Mutating a minibinder against a DUF3168 protein

The target, a DUF3168 domain-containing protein from a Desulfurellales bacterium: MADSKRKTILNYIRDTTLGNISVANGYAQDIEIVERGVRPFDSLGDGDLPALFIGKTVEKRNNITHNQYRAVLTVFLVGFVDARDSVSAQEAMDDLIADATHALETDRLLGGNAKHLEIKNIITDDGNLAPRAGFVMEVDISYVTEGVTP

The starting binder, 94 residues long: MSIEERILDLAREIRREAGDRRTTRKILFILILAVMGGNPEELRSSALSLAESDSMRDKVSRAYRLMARYFDADPAAFFEFIEEELLPELRRRR

Here is the predicted structure of the unmutated complex.
Amino acid sequence: MADSKRKTILNYIRDTTLGNISVANGYAQDIEIVERGVRPFDSLGDGDLPALFIGKTVEKRNNITHNQYRAVLTVFLVGFVDARDSVSAQEAMDDLIADATHALETDRLLGGNAKHLEIKNIITDDGNLAPRAGFVMEVDISYVTEGVTP
Amino acid sequence: MSIEERILDLAREIRREAGDRRTTRKILFILILAVMGGNPEELRSSALSLAESDSMRDKVSRAYRLMARYFDADPAAFFEFIEEELLPELRRRR
Repeated sequence: MADSKRKTILNYIRDTTLGNISVANGYAQDIEIVERGVRPFDSLGDGDLPALFIGKTVEKRNNITHNQYRAVLTVFLVGFVDARDSVSAQEAMDDLIADATHALETDRLLGGNAKHLEIKNIITDDGNLAPRAGFVMEVDISYVTEGVTP
Repeated sequence: MSIEERILDLAREIRREAGDRRTTRKILFILILAVMGGNPEELRSSALSLAESDSMRDKVSRAYRLMARYFDADPAAFFEFIEEELLPELRRRR
């Protein structure tokens, strides 16, 4: 069975967009885990960090025609880092945010599967997870897909 | 009372019972992750483990349920509420 466009977009983000974040590719850091679905916080060891997750998704659709829909897929990306102290954790978190932002903006069309990508908002933990740090990033992705005709 | 006011009231009650702003902020941020992460059970349990009493655990559970409901109804508004109202409230000293 062929993957839906929604699934293709999410796989592209996991495997290509975020999956290509590495020092070798000109980013600030290597990412140990890139997965769909946030792992429980207590299950992540220090060797699993930095980590990026595709969290919950929400989608709204509107008809363009009887057999075409414009969809806006909202994706919440979650990132975690580990460092030696609270200041270092916040700086590493800022580097991870920058890497994720850079990766998303490198190909806003997501391999031709999307019409537009926009990073809407970022929330950080304000040092409360020390020696770890984390963030949530809201990303809107618009795409066109085909539906069922009457 | 709005769902936002109910969540803020619960956050203040948790702060009063914990007597510690750092613990309260950690609990609430873990709840934010539980709501948005798609794997809420262990994250919610981690937040509950930081609660010292049955009373505090009840308030944490209620805060989670309201936050999850708000997120399900309007994720963008929830995110804005977190950034503009909840996290700033948790940073207040009073």

The site spans target strands bearing K56, V58, F76, F80, I123 and V136, a loop from D125 to A130, and a patch from V38 to D42. Below, names like F76 denote target residues, while binder residues go by position. Every structure and binding verdict is computed, not measured. Each round mutates the baseline, the best design so far.

Problem 1. Binder helix 2 takes K to R at position 26, which grazes N128 and L129, and F to W at position 29, which rests on T124, D125 and L129. How well is this binder predicted to bind?

Solution. Probably better than before, so both mutations enter the baseline. Arginine meets F41 and L129 and hydrogen-bonds to the backbone of N128 and A130, while tryptophan adds I123, N128 and V136. Either could be responsible.

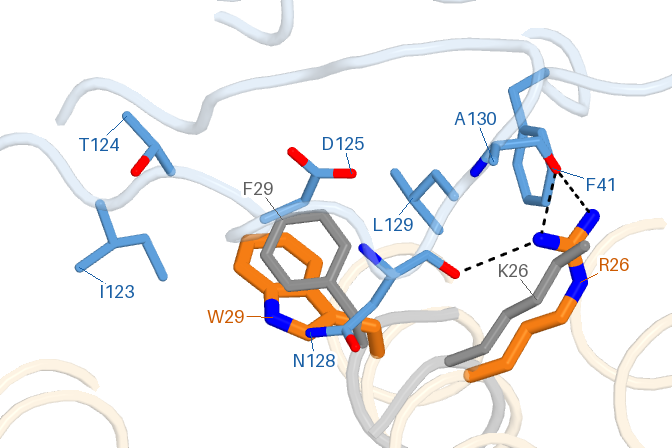
Positions 26 (K to R) and 29 (F to W) near F41, I123 and N128, with old side chains gray, new ones orange and target residues blue. Dashes in these pictures mark polar contacts in a single prediction; the discussion ignores those that don't recur across predictions.

Problem 2. Helix 5 takes F to L at position 79, which covers F76, N121 to I123, V136 and E138, and E to F at position 83, which touches I123 and hydrogen-bonds to N121. Would this count as affinity maturation?

Solution. No, predicted affinity erodes. Leucine keeps only F76 and E138. The new ring lies along N121 to I123 but cannot hydrogen-bond, and apparently fails to compensate.

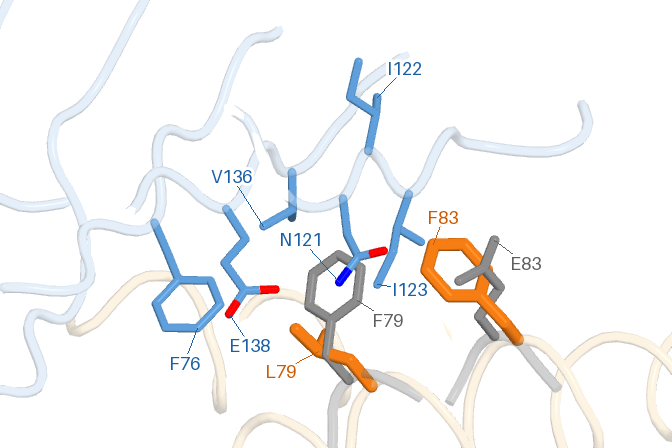
F to L at position 79 and E to F at position 83, near F76 and I123.

Problem 3. Position 46 in helix 3 hydrogen-bonds to D42, and position 82 skims I123. Would S to F at position 46 with I to L at position 82 hurt binding?

Solution. No, likely no real effect is predicted, and the baseline stands. Phenylalanine trades the hydrogen bond for contact with F41 and D42, perhaps an even exchange. Leucine still only skims I123.

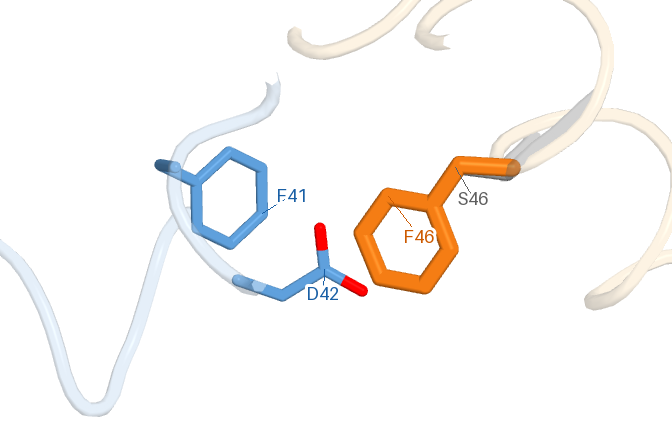
S to F at position 46, beside F41 and D42.

Problem 4. Position 36 in helix 2 touches F76 and V136 and shares a backbone hydrogen bond with K56. After M to F at position 36, what is the binding forecast?

Solution. Probably better than before, and the mutation is kept. Its partners are unchanged, so the rigid ring may simply fill this hydrophobic spot more snugly.

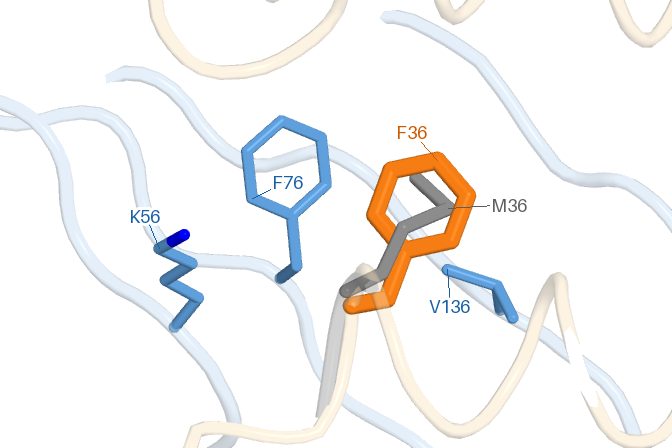
M to F at position 36, with K56, F76 and V136.

Problem 5. Position 26 touches F41 and L129 and bonds to the loop backbone. Would R to W at position 26 mature affinity?

Solution. No, predicted affinity falls sharply. Tryptophan retains only F41. Arginine's ability to donate hydrogen bonds to both N128 and A130 probably matters more than bulk.

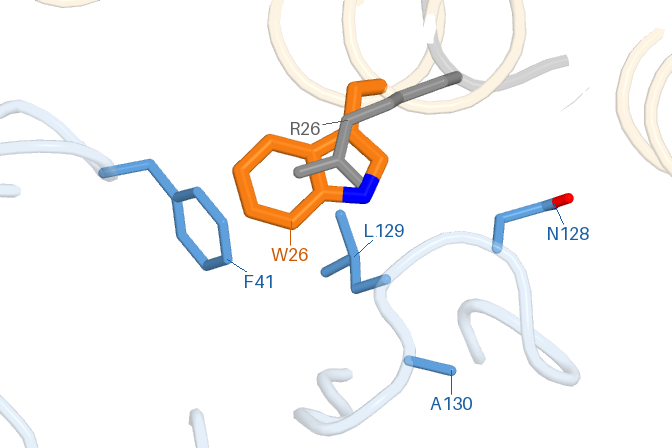
R to W at position 26, facing F41, N128 and A130.

Problem 6. Take R to Q at position 26, the loop contact, with F to N at position 36 and F to Y at position 79, both against F76 and V136. Would this hurt binding?

Solution. Yes, it is predicted to hurt badly. The complex cannot be modelled reliably, so new contacts are unknown. Shortening position 26 and adding polarity against hydrophobic strands are both plausible causes.

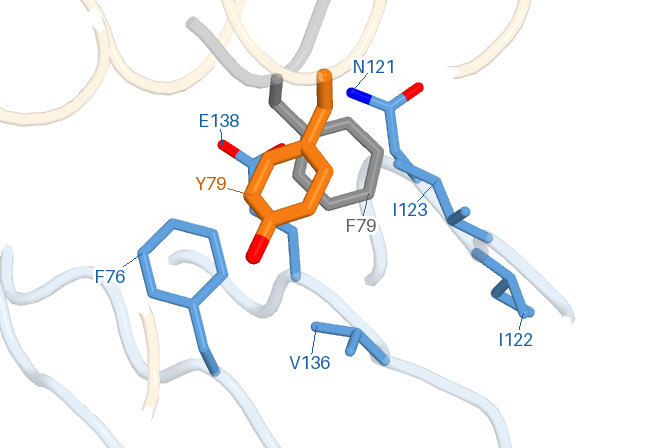
F to Y at position 79, near F76, I123 and V136.

Problem 7. Apply L to A at position 33, which touches F80 and L129, E to M at position 42, against P40, and S to P at position 46, bonded to D42. How well should this bind?

Solution. Far less well, by prediction. Alanine hardly reaches F80, methionine shifts to V38, and proline touches D42 without bonding. Position 26 also loses its loop hydrogen bonds. Lost hydrophobic bulk or a proline-strained helix could be at fault.

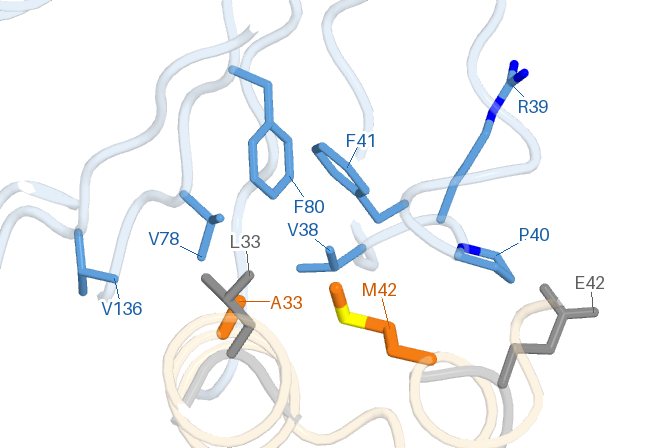
L to A at position 33 and E to M at position 42, near V38, P40 and F80.

Problem 8. Combine W to F at position 29, lying along I123 to D125 and N128, with F to L at position 79, over F76 and its neighbors. Does affinity mature?

Solution. No, the computed loss is large. Position 29 exchanges I123 for L129, leucine gives up I122 and V136, and positions 26 and 30 leave F41. Shrinking both side chains may unsettle the fit.

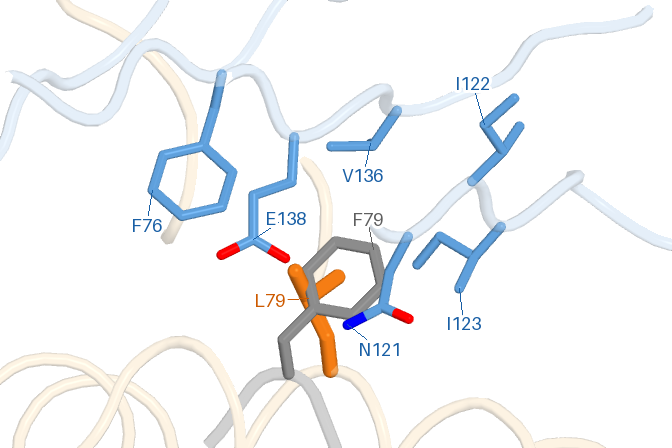
F to L at position 79, among F76, I123 and V136.

Problem 9. Try L to F at position 43, against P40, F to Q at position 71, against K56, V58 and F76, and L to W at position 87, which has no stable partner. Does binding suffer?

Solution. Yes, it is predicted to. Phenylalanine spans V38 to F41, and tryptophan brushes T124 and N128. Glutamine hydrogen-bonds to K56 but abandons V58 and F76, a hydrophobic loss that may outweigh the gains.

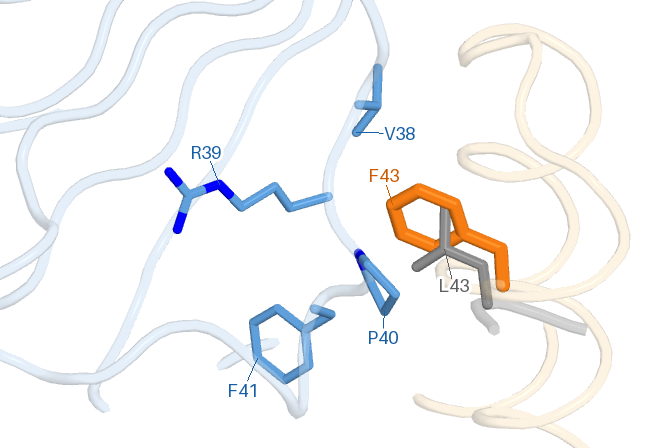
L to F at position 43, alongside V38 to F41.

Problem 10. Position 72 in helix 4 forms a salt bridge with K56, and position 75 touches V58 and F76. After D to E at position 72 and P to F at position 75, how is binding expected to compare?

Solution. Probably about the same, so neither is kept. Glutamate preserves the charge and the bridge, and the ring adds T74 without evident benefit.

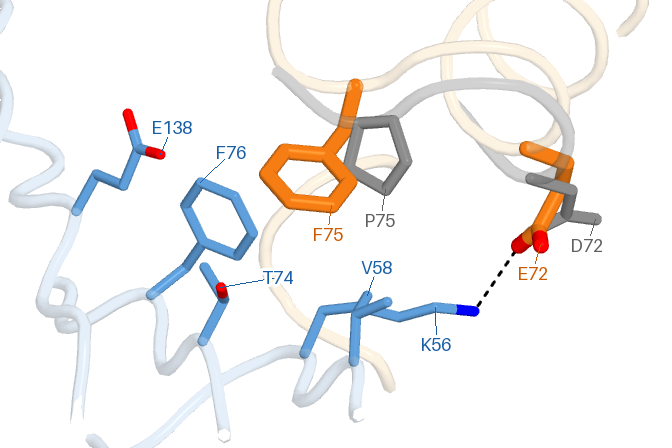
D to E at position 72 and P to F at position 75, near K56, V58 and T74.

Problem 11. Make G to S at position 37, a loop residue backbone-bonded to V38, F to M at position 79, over the F76 patch, and L to K at position 87, still unpartnered. Is this affinity-maturing?

Solution. Yes, predicted affinity improves, and all three are carried forward. Serine rests against V38, and methionine keeps every former partner except I122. Lysine forms a salt bridge with D126 and a hydrogen bond to the T124 backbone, an attractive explanation, though not an isolated one.

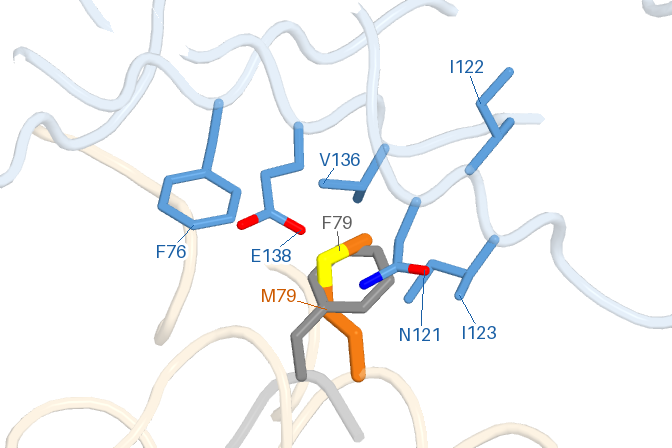
F to M at position 79, with F76, I123 and V136.

Problem 12. Position 71 touches K56, V58 and F76, while position 76 in helix 5 grazes N121 and E138. Would F to L at position 71 with A to S at position 76 hurt?

Solution. No, it is predicted to help, and both join the baseline. Leucine retains K56 and F76. Serine hydrogen-bonds to K120 and E138, and the backbone at position 73 now bonds to K60. A small hydroxyl plausibly suits these charged neighbors.

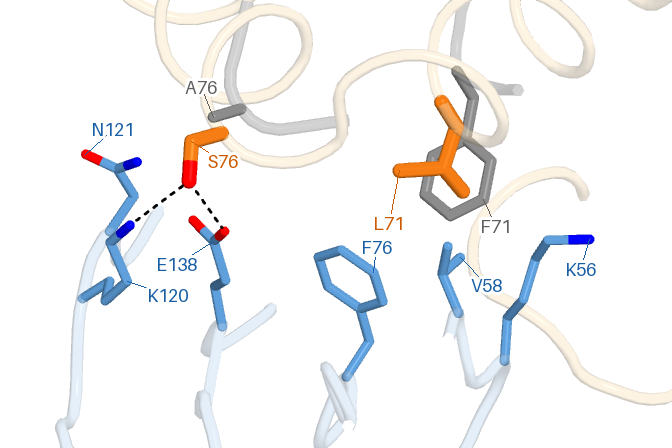
F to L at position 71 and A to S at position 76, near F76, K120 and E138.

Problem 13. Introduce L to M at position 33, touching F41, F80 and L129, E to Q at position 42, on P40, and M to V at position 79, spanning F76 to I123. How well should it bind?

Solution. About as well, by prediction, so the baseline stays. Methionine swaps F41 for V136, and glutamine keeps P40. Valine holds only F76 and N121, but positions 36 and 83 pick up I123, possibly compensating.

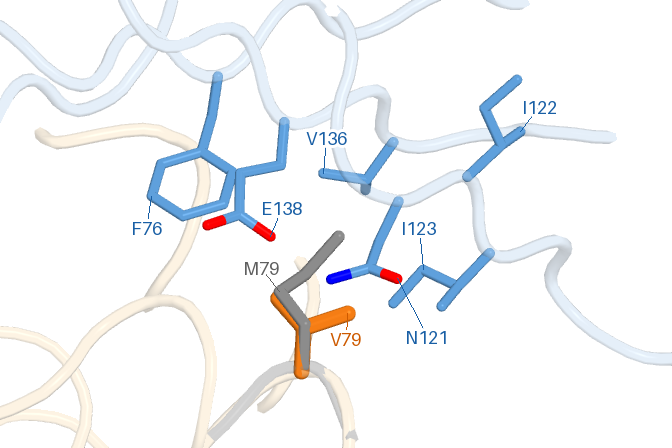
M to V at position 79, near F76, N121 and I123.

Problem 14. Position 52 sits in a binder loop with no lasting target contact. Would E to G at position 52 mature affinity?

Solution. No, predicted affinity stays flat, and the mutation is dropped. Glycine finds no partner either, which probably explains the indifference.

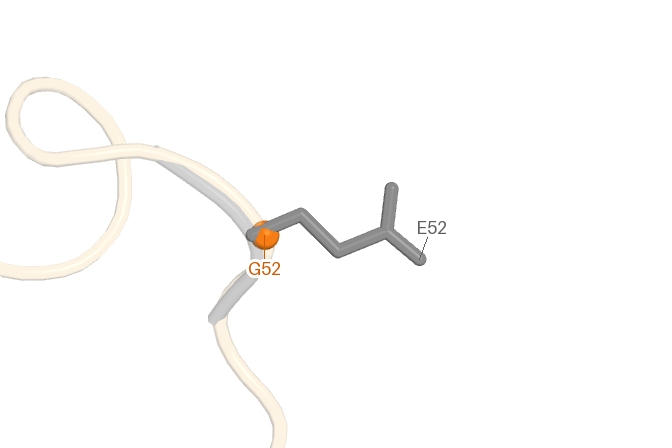
E to G at position 52, with no target residue close enough to draw.

Problem 15. Would P to S at position 40 in helix 3 and S to R at position 55 in helix 4, both off the interface, hurt binding?

Solution. No real effect is predicted, and neither is adopted. Both replacements stay clear of the target.

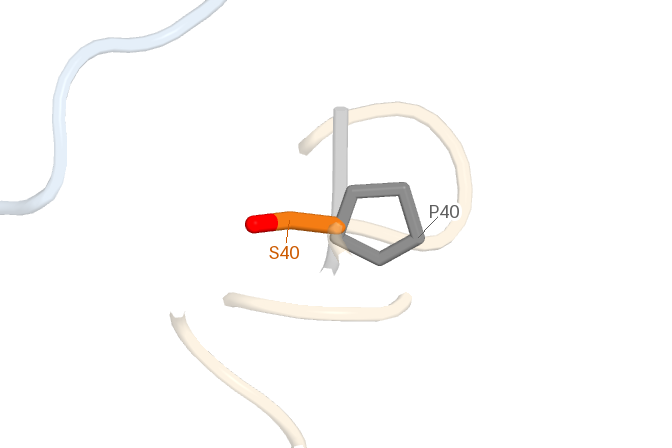
P to S at position 40, with no target residue nearby.

Problem 16. After S to Q at position 37, against V38, and M to E at position 79, against F76, N121, I123, V136 and E138, what binding is expected?

Solution. Probably weaker than before. Glutamine adds V78, F80 and a backbone bond with K56. Glutamate hydrogen-bonds to N121 but loses F76 and V136 and sits near E138, so charge repulsion is a likely cost.

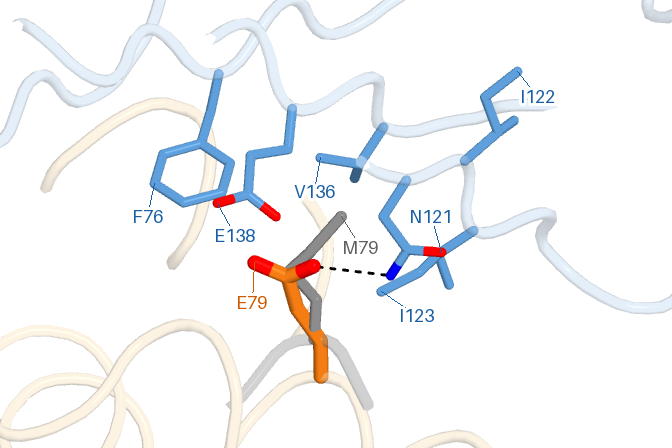
M to E at position 79, near F76, N121 and E138.

Problem 17. Would S to E at position 61, away from the target, and E to Q at position 83, now just brushing I123, mature affinity?

Solution. No, computed affinity is flat, and the baseline remains. Contacts at both positions are unchanged, suggesting that charge matters little there.

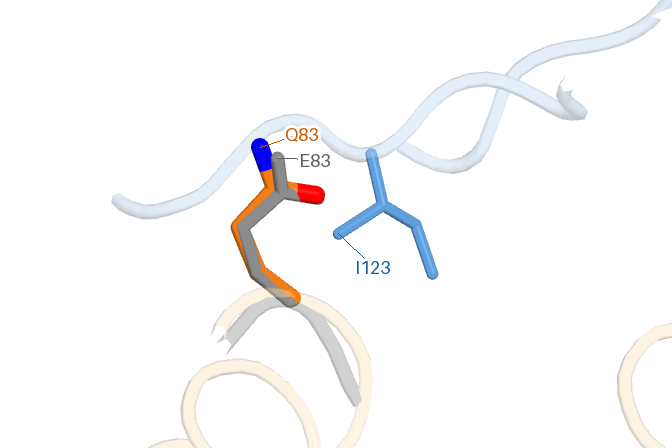
E to Q at position 83, beside I123.

Problem 18. Consider W to N at position 29, along I123 to D125 and N128, S to Y at position 37, on V38, and D to Q at position 72, bridged to K56. Would this hurt?

Solution. Yes, severely, by prediction. Asparagine retains only N128, and glutamine trades the salt bridge for V58. Tyrosine adds P40, F80 and hydrogen bonds to the R39 and F41 backbone, apparently too little to offset those losses.

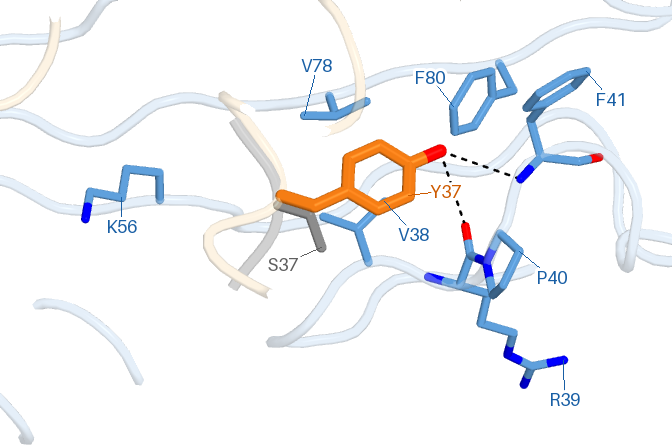
S to Y at position 37, near V38 to F41 and F80.

The best design comes from round 12, retains the mutations of rounds 1, 4 and 11, and is predicted to bind far better than the start, with a confidently modelled interface: MSIEERILDLAREIRREAGDRRTTRRILWILILAVFSGNPEELRSSALSLAESDSMRDKVSRAYRLMARYLDADPSAFMEFIEEELKPELRRRR

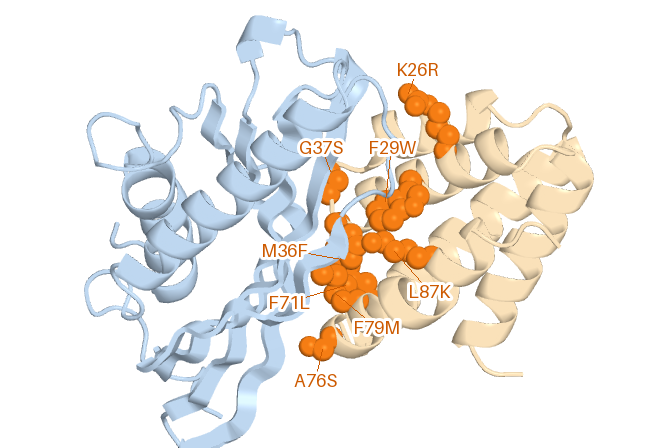
The final complex, target pale blue and binder pale orange, with side chains that differ from the start as orange spheres.

For this target, the predictions favor arginine at position 26 to bond the N128 to A130 backbone, and phenylalanine at position 36 against F76 and V136. These preferences rest on single mutations, while the others are inferred from combinations.

They also favor tryptophan at position 29 along I123 to N128, and hydrophobic side chains at position 33 by F80 and at positions 71 and 79 by F76. Polar partners complete the interface: serine at position 76 for K120 and E138, an acid at position 72 for K56, and lysine at position 87 for D126.

They disfavor replacing the arginine, shrinking position 29, cutting position 33 to alanine, putting polar groups against F76, and placing an acid beside E138. Additional contacts alone guarantee no predicted gain, and mutations away from the interface change little.